Editing a nanobody against a transglycosylase SLT domain protein

The target is a transglycosylase SLT domain-containing protein from Neisseriales: MLKKLLQLLFIINISNSLAISVTNYSDEKPKSANYYTTSHSAPQKLKPGSACWSRAESRYGVPASLLVAIAKVESRFNPRALGKNDNGSYDIGLMQINSGWLKKLQQYNISENDLYDPCTNIMVGAWILSDNINRLGYNWNAVGAYNAKTISKREKYAKKVHKAIIELGYNN

Starting nanobody, with sequential numbering for both chains: QVQLQESGGGLVQPGGSLRLSCAASGTRYPIPLYGWYRQAPGKERELVASIMDGVSPIYAESVEGRFTISRDNVKNTLYLQMNSLKPEDTAMYYCRDLIRGSWGQGTQVTVSS

The predicted pose of the binder on its target:
């Protein structure tokens, strides 16, 4: 998944239907080696510090602590979570990947069912967040854009993620 | 590794003001999140204020309205303006990188009663 997810090319962020002041697609694509095969490894831990979080950080340059905090806010670490939205879309798995991404993800050989795998879900979420950073800059607006369209909702979301980081970092 | 160096602590009378600084160096990081913590004698370390670029800061209730956190992104320096200081503000103050968990060495603030 990773090779096709970010080594591809021209991802338009569907979850950001509001004004995005700069739309730059990163040329730092996911490695074409696909998402690393999921069923060959030991069972993955979904707690802070799991190897999947660190792999996503290494792959996409987004901090593992931030990804863990987003997963806490989005699903409370439930890899089977399914959220429904007012516009008929739905959010899938640990990082609550919006179904609007499915058409693009299928181009990378990632199915809806694959998003229930925690490691795949984490890698896709990291890819989305890295794309937000490239388009919106090194700031918390990019974090807020993971979940929200308007500036005020982005700020509210970023504050939730901020509080989650504080709570999780208590354990160092 | 992020390196954090606080400065600006000292002795001050009640009602006085101090400005703390925290110089951050040692790594490029895509999304900075910094905070000020404090630890009074015999108490646990507590969050005082935290700042994220592009959003409003978060303050502990005990300091809201009196303390102001800010950041200079060009100098990569975090500030804490402390006004209307009280004896209960006496503590060692620490800067922290909340993303990586790194701490500074601390700077002492003493408010004499």
């Amino acid at each position: 998944m990773l090779k096709k997810l970010l080594q591809l090319l021209f991802i338009i962020n569907i979850s950001n239907s509001l004004a995005i002041s700069v739309t730059n697609y990163s040329d730092e694509k996911p490695k074409s080696a696909n998402y690393y095969t999921t069923s060959h490894s030991a069972p993955q831990k979904l707690k802070p510090g799991s190897a999947c979080w660190s792999r996503a950080e290494s792959r996409y340059g987004v901090p593992a602590s931030l990804l863990v905090a987003i997963a806490k806010v989005e699903s409370r670490f439930n890899p089977r979570a399914l959220g429904k939205n007012d516009n008929g879309s739905y959010d899938i798995g640990l990082m609550q990947i919006n179904s609007g991404w499915l058409k693009k993800l299928q181009q990378y050989n990632i199915s809806e069912n694959d998003l229930y795998d925690p490691c795949t879900n984490i890698m896709v979420g990291a890819w989305i967040l890295s794309d937000n950073i490239n388009r919106l800059g090194y700031n918390w607006n990019a974090v807020g854009a993971y979940n929200a369209k308007t500036i005020s909702k982005r700020e509210k979301y970023a504050k939730k993620v901020h509080k989650a980081i504080i709570e999780l970092g208590y354990n160092n | 590794q992020v390196q954090l160096q606080e400065s600006g602590g000292g002795l001050v009378q009640p009602g006085g003001s101090l400005r703390l600084s925290c110089a951050a160096s040692g790594t490029r990081y895509p999304i900075p999140l910094y905070g000020w913590y404090r630890q009074a004698p015999g108490k646990e370390r507590e969050l005082v204020a935290s700042i994220m670029d592009g959003v409003s800061p978060i303050y502990a209730e005990s300091v809201e309205g009196r303390f102001t956190i800010s950041r200079d992104n060009v100098k990569n320096t975090l500030y804490l303006q402390m006004n209307s200081l009280k004896p209960e503000d006496t503590a060692m103050y620490y800067c922290r990188d909340l993303i990586r968990g790194s701490w500074g060495q601390g700077t002492q603030v003493t408010v004499s009663s």

Every structure here is computed, and each verdict on binding comes from scoring a modelled interface, not from measurement.

Q: In the binder, Leu33 of CDR1 rests against target Trp140, His162 and Ile165, while Arg96 of CDR3 hydrogen-bonds to the target's Gly169 backbone. What does p.Leu33Trp/p.Arg96Tyr do?

A: Predicted affinity decreases, and no reliable binding pose emerges. Tryptophan may be too bulky for leucine's space, though the lost hydrogen bond could also matter.

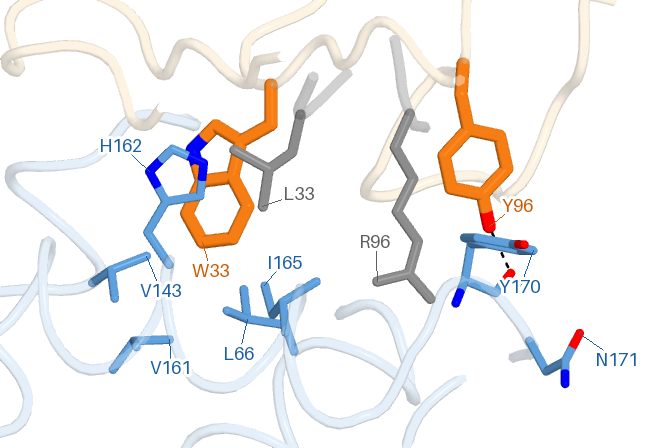
Edits p.Leu33Trp/p.Arg96Tyr near target His162, Ile165 and Tyr170, with old side chains gray, new ones orange and target residues blue. Each close-up shows one of several predicted models, with close polar atoms joined by dashes; the text counts only contacts that most of the models share.

Q: Binder Ile31 contacts target Ile133, Trp140 and Val143, and Ser56 in CDR2 grazes target Glu155 and Lys159. How does p.Ile31Arg/p.Ser56Lys/p.Arg96Leu fare?

A: It is predicted to bind worse, with an uncertain pose. Putting arginine's charge into a hydrophobic patch is one plausible cost.

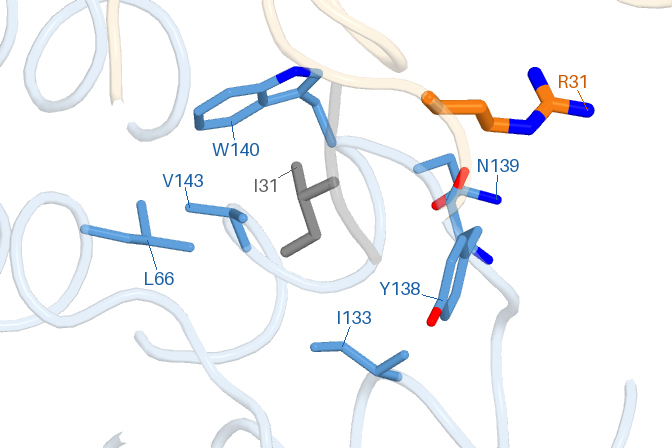
Edit p.Ile31Arg beside target Ile133, Trp140 and Val143.

Q: Binder Leu98 lies against Ile165 and Ile166 on a target helix. What about p.Ile31Leu/p.Leu98Thr?

A: The predicted effect is negative, and the binder cannot be placed reliably. Threonine offers those isoleucines less nonpolar surface, and leucine's different branching may fit poorly at 31.

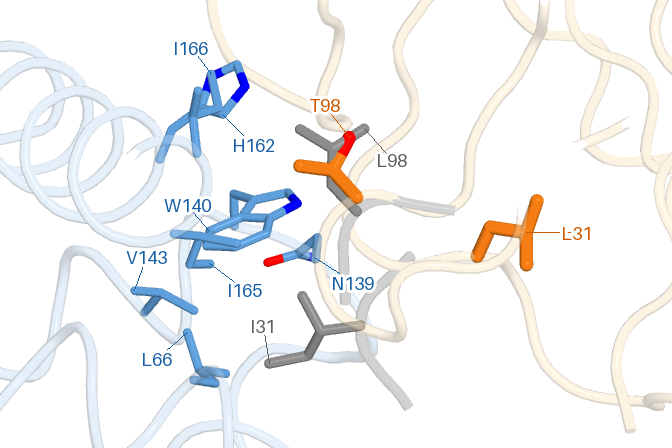
Edits p.Ile31Leu/p.Leu98Thr with target Trp140, Val143, Ile165 and Ile166.

Q: Binder Tyr29 only brushes target Tyr138. What follows from p.Tyr29Ile/p.Leu33Tyr?

A: Predicted affinity decreases, with no dependable pose. Since Tyr29 had so little contact, crowding at 33 seems the likelier cause.

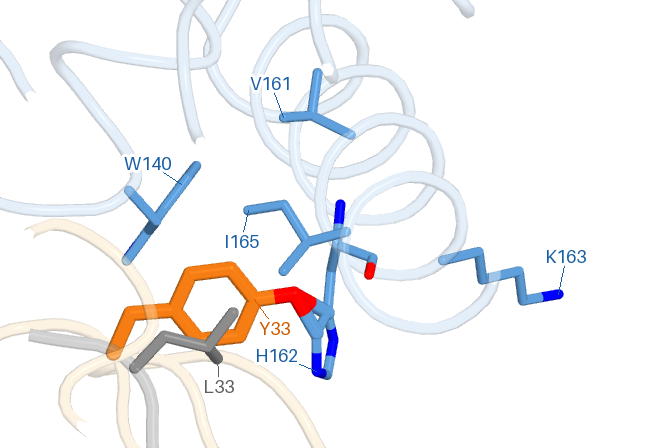
Edit p.Leu33Tyr among target Trp140, His162 and Ile165.

Q: Binder Leu33 and Leu98 both touch target Ile165. What happens with p.Leu33Trp/p.Leu98Phe?

A: This pair is predicted to bind worse, its placement unresolved. Both edits preserve hydrophobicity, which points toward a problem of shape or size.

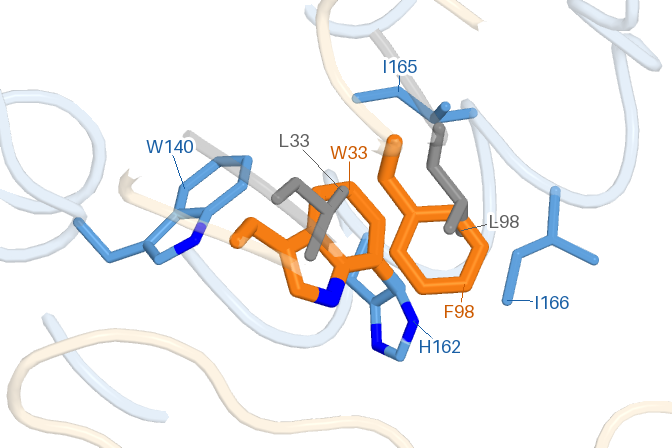
Edits p.Leu33Trp/p.Leu98Phe near target Trp140, Ile165 and Ile166.

Q: And p.Arg96Tyr/p.Leu98Tyr, at the CDR3 positions facing target Gly169, Ile165 and Ile166?

A: Predicted affinity is essentially unchanged, so the starting design remains the reference. In a shifted pose, Tyr96 trades the hydrogen bond for contact with target Tyr170, and Tyr98 still covers both isoleucines. Rings can apparently fit here, casting more suspicion on Trp33 in the earlier rounds.

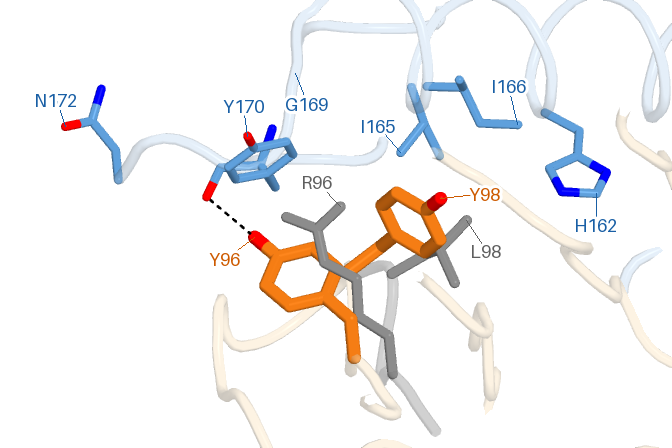
Edits p.Arg96Tyr/p.Leu98Tyr by target Ile165, Ile166 and Tyr170.

Q: In CDR2, Ser50 hydrogen-bonds to target His162 and Asp53 skims target Trp140. What does p.Ser50Lys/p.Asp53Gly bring?

A: The predicted effect is negative, and the pose is doubtful. Lysine is probably too long to reproduce serine's close hydrogen bond, while glycine may loosen the loop.

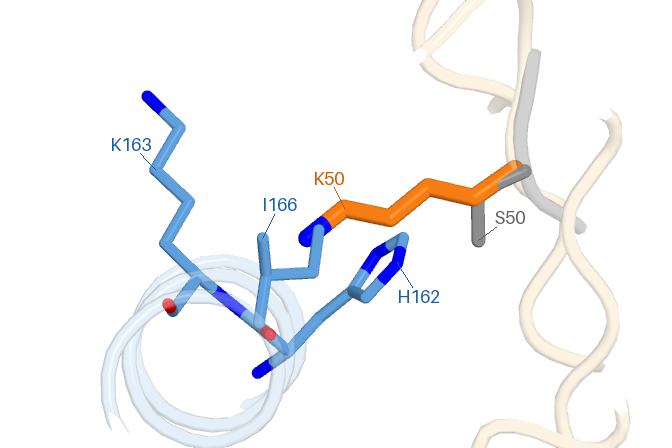
Edit p.Ser50Lys next to target His162, Lys163 and Ile166.

Q: Returning to the CDR1 residues beside target Tyr138 and Trp140, how does p.Tyr29Arg/p.Leu33His do?

A: Predicted affinity decreases, and no convincing complex forms. Histidine puts another ring at 33, this time a polar one that may suit the largely nonpolar surroundings poorly.

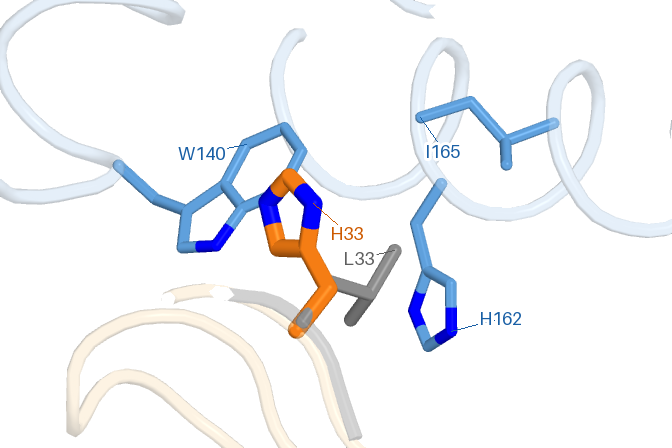
Edit p.Leu33His facing target Trp140, His162 and Ile165.

Q: Binder Val55 in CDR2 leans on target Glu155. What comes of p.Leu33Val/p.Val55Ser?

A: Predicted affinity increases greatly, and this becomes the reference. Val33 keeps the Ile165 contact, while Ser55 lightly touches target Lys159 and His162. The binder shifts: Ile31 reaches target Asn139, Ser50 meets Ile166 and Ser56 hydrogen-bonds to Lys159, although Pro32 and Met52 lose their links to Trp140. Smaller side chains may let it settle better, but the credit belongs to the pair.

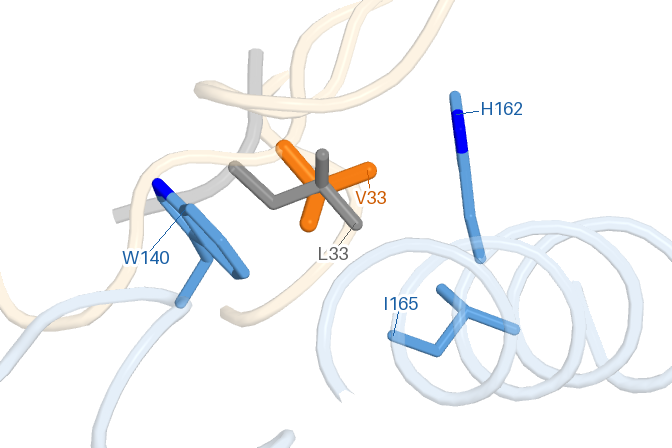
Edit p.Leu33Val with target Trp140, His162 and Ile165.

Q: Binder Ile31 now contacts target Tyr138, Asn139 and Val143, and Ser50 sits against His162 and Ile166. What about p.Ile31Leu/p.Ser50Leu?

A: It is predicted to bind much worse, without a trustworthy pose. Leucine at 50 adds bulk and removes the hydrogen-bonding hydroxyl, and Leu31 may contribute too.

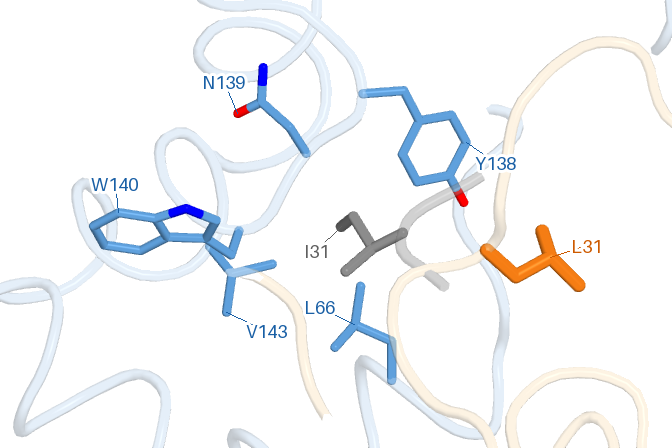
Edit p.Ile31Leu near target Tyr138, Asn139 and Val143.

Q: Binder Tyr29 and Asp53 still only graze target Tyr138 and Trp140, respectively. What does p.Tyr29Arg/p.Asp53Ser do?

A: The predicted effect is positive, and both edits join the reference. Arg29 lies against Tyr138, while Ser53 contacts target Asn139 and bonds backbone to backbone with Trp140. As the pose moves, binder Met52 and Ser55 also reach Trp140, and Pro30 leaves Tyr138. A small, neutral residue at 53 may let CDR2 approach more closely. Arg29's presence here also suggests that His33 was the earlier problem.

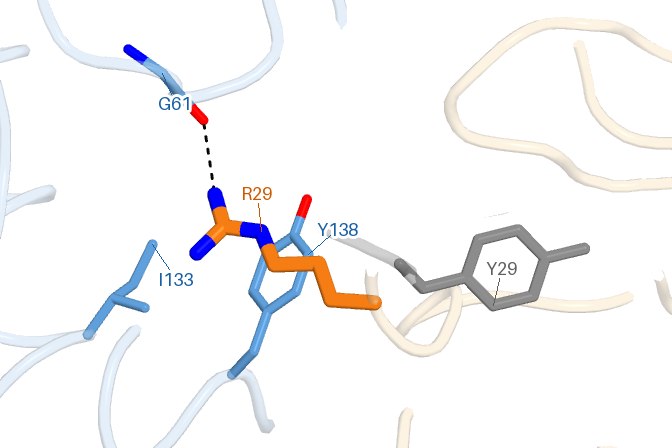
Edit p.Tyr29Arg beside target Ile133 and Tyr138.

Q: Binder Gly54 has a backbone hydrogen bond to target Trp140, and Ile99 in CDR3 touches target Pro63 and makes a backbone hydrogen bond to Ser65. How does p.Gly54Leu/p.Ile99Lys fare?

A: Predicted affinity decreases sharply, and the pose becomes unreliable. Lysine brings charge to a nonpolar contact, which may cost more than the change at 54.

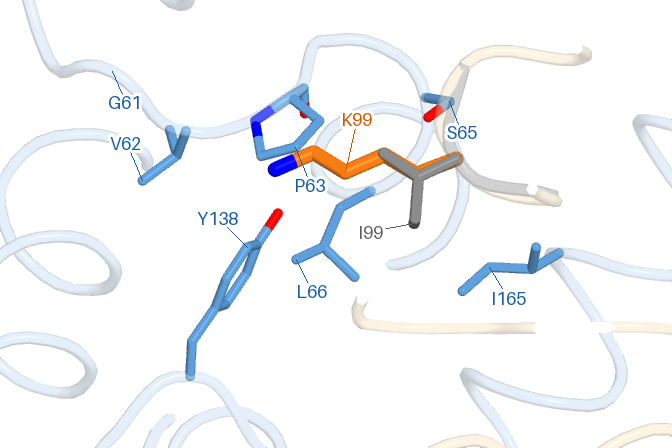
Edit p.Ile99Lys by target Pro63, Ser65 and Leu66.

Q: Binder Pro32 rests on target Tyr138, and Ser55 on Trp140. What happens with p.Pro32Val/p.Ser55Gln?

A: The predicted effect is about neutral, and the reference stays. Val32 makes no lasting contact, while Gln55 remains against Trp140. The pose shifts, and binder Pro30 regains Tyr138, perhaps offsetting the loss of the Ser53 and Gly54 backbone bonds to Trp140.

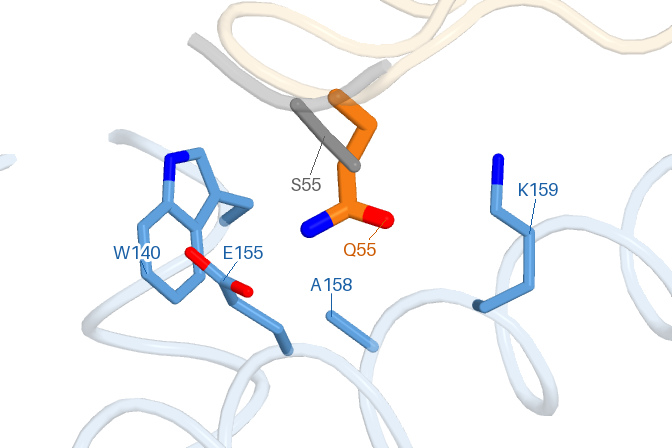
Edit p.Ser55Gln near target Trp140 and Lys159.

Q: With binder Arg29 on target Tyr138 and Ser50 bonded to His162, what follows from p.Arg29Trp/p.Ser50Gln?

A: Predicted affinity decreases steeply, with no settled pose. Glutamine can form hydrogen bonds, so if position 50 is responsible, size probably matters as well as polarity.

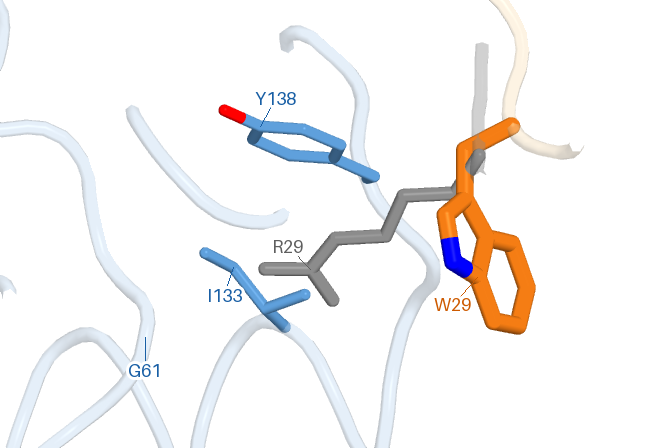
Edit p.Arg29Trp with target Ile133 and Tyr138.

Q: Binder Arg96 now makes only glancing contact with target Gly169. What about p.Arg29Tyr/p.Ser50His/p.Arg96Leu?

A: The variant is predicted to bind far worse, and its placement is uncertain. Tyr29 served in earlier references, so crowding by His50 is the stronger suspect, though Leu96 is not cleared.

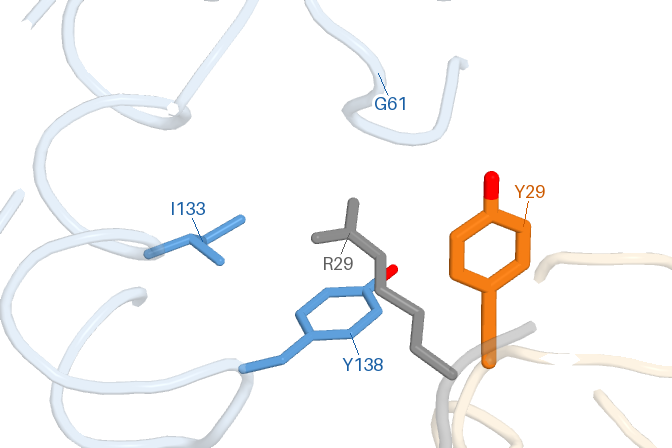
Edit p.Arg29Tyr near target Gly61 and Tyr138.

Q: Binder Ser56 hydrogen-bonds to target Lys159, Ile99 sits by Pro63, and Arg100 has no consistent partner. What does p.Ser56Met/p.Ile99Tyr/p.Arg100His bring?

A: The predicted effect is strongly negative. Met56 touches Lys159 without hydrogen bonding. Tyr99 keeps the old contacts and adds target Leu66 and Ile165, while His100 brushes Glu57. Meanwhile, binder Val33 loses Ile165 and Ile58 loses Lys159. Tyrosine may be displacing Val33, so its extra contacts could come at a price.

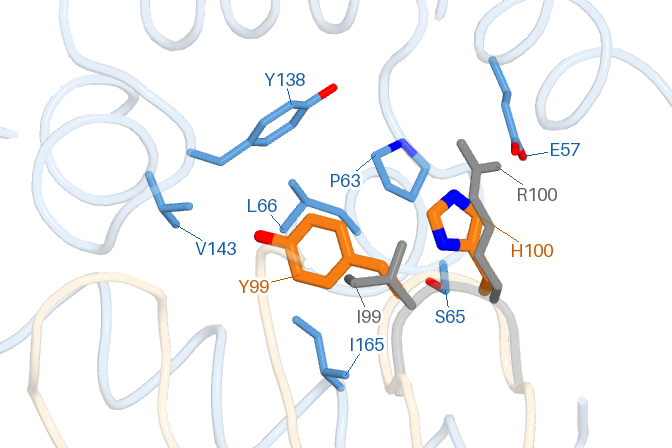
Edits p.Ile99Tyr/p.Arg100His with target Glu57, Pro63, Leu66 and Ile165.

Q: Binder Arg29 and Pro32 both contact target Tyr138, and Gly54's backbone bonds to Trp140. What comes of p.Arg29Tyr/p.Pro32Asn/p.Gly54Glu?

A: Predicted affinity increases, and all three edits are kept. In a shifted pose, Tyr29 lies against target Tyr36 and Pro63 and hydrogen-bonds to Glu57. Asn32 only skims Trp140, and Glu54 has no steady partner. Binder Pro30 recovers Tyr138, and Ile31 and Val33 regain Trp140, while several CDR2 contacts lapse. Removing proline may free CDR1 to seat tyrosine in this new site, though no edit is tested alone.

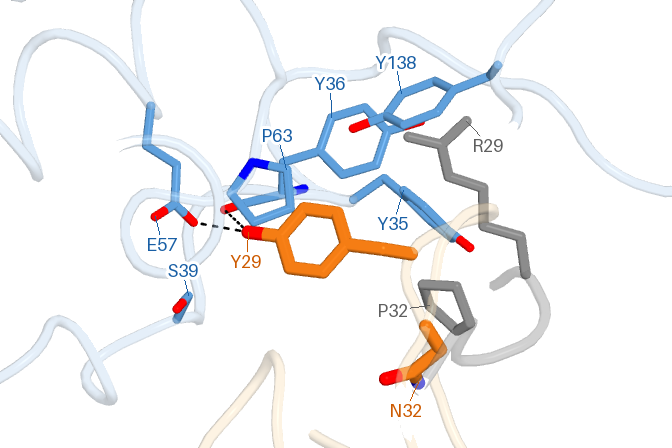
Edits p.Arg29Tyr/p.Pro32Asn near target Tyr36, Glu57, Pro63 and Tyr138.

That last design is the best overall, with a confidently modelled interface and far better predicted binding than the start. Its net edits are p.Pro32Asn/p.Leu33Val/p.Asp53Ser/p.Gly54Glu/p.Val55Ser.

Final sequence: QVQLQESGGGLVQPGGSLRLSCAASGTRYPINVYGWYRQAPGKERELVASIMSESSPIYAESVEGRFTISRDNVKNTLYLQMNSLKPEDTAMYYCRDLIRGSWGQGTQVTVSS

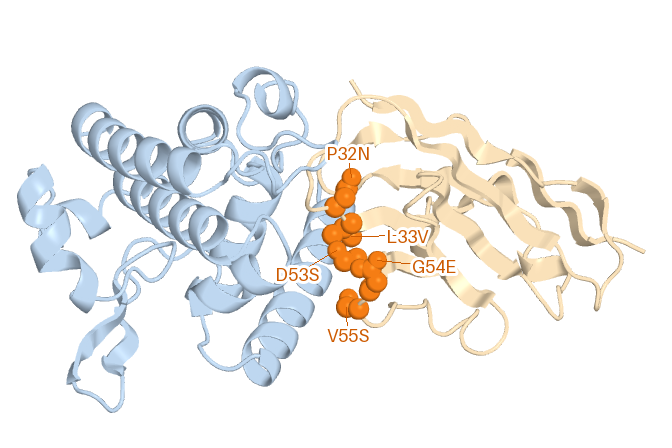
The final complex, with the target pale blue, the binder pale orange and side chains that differ from the start as orange spheres.

The predictions favor a binder that covers target Trp140 and the helix face bearing His162, Ile165 and Ile166 with aliphatic side chains: Ile31, a compact Val33, Met52, Ile58, Leu98 and framework Leu47. Small polar residues suit binder positions 50 and 53, where serines hydrogen-bond to target His162 and Trp140. Toward the target's Tyr36, Pro63 and Tyr138, the models favor binder Tyr29, Pro30 and Ile99, with hydrogen bonds to target Glu57 and Ser65.

Binder positions 32 and 55 look more forgiving, and 96 and 98 accept tyrosines together. The predictions argue against rings at 33, larger residues at 50, and replacing the isoleucine at 31 or 99, bearing in mind that each such edit is tested only alongside others.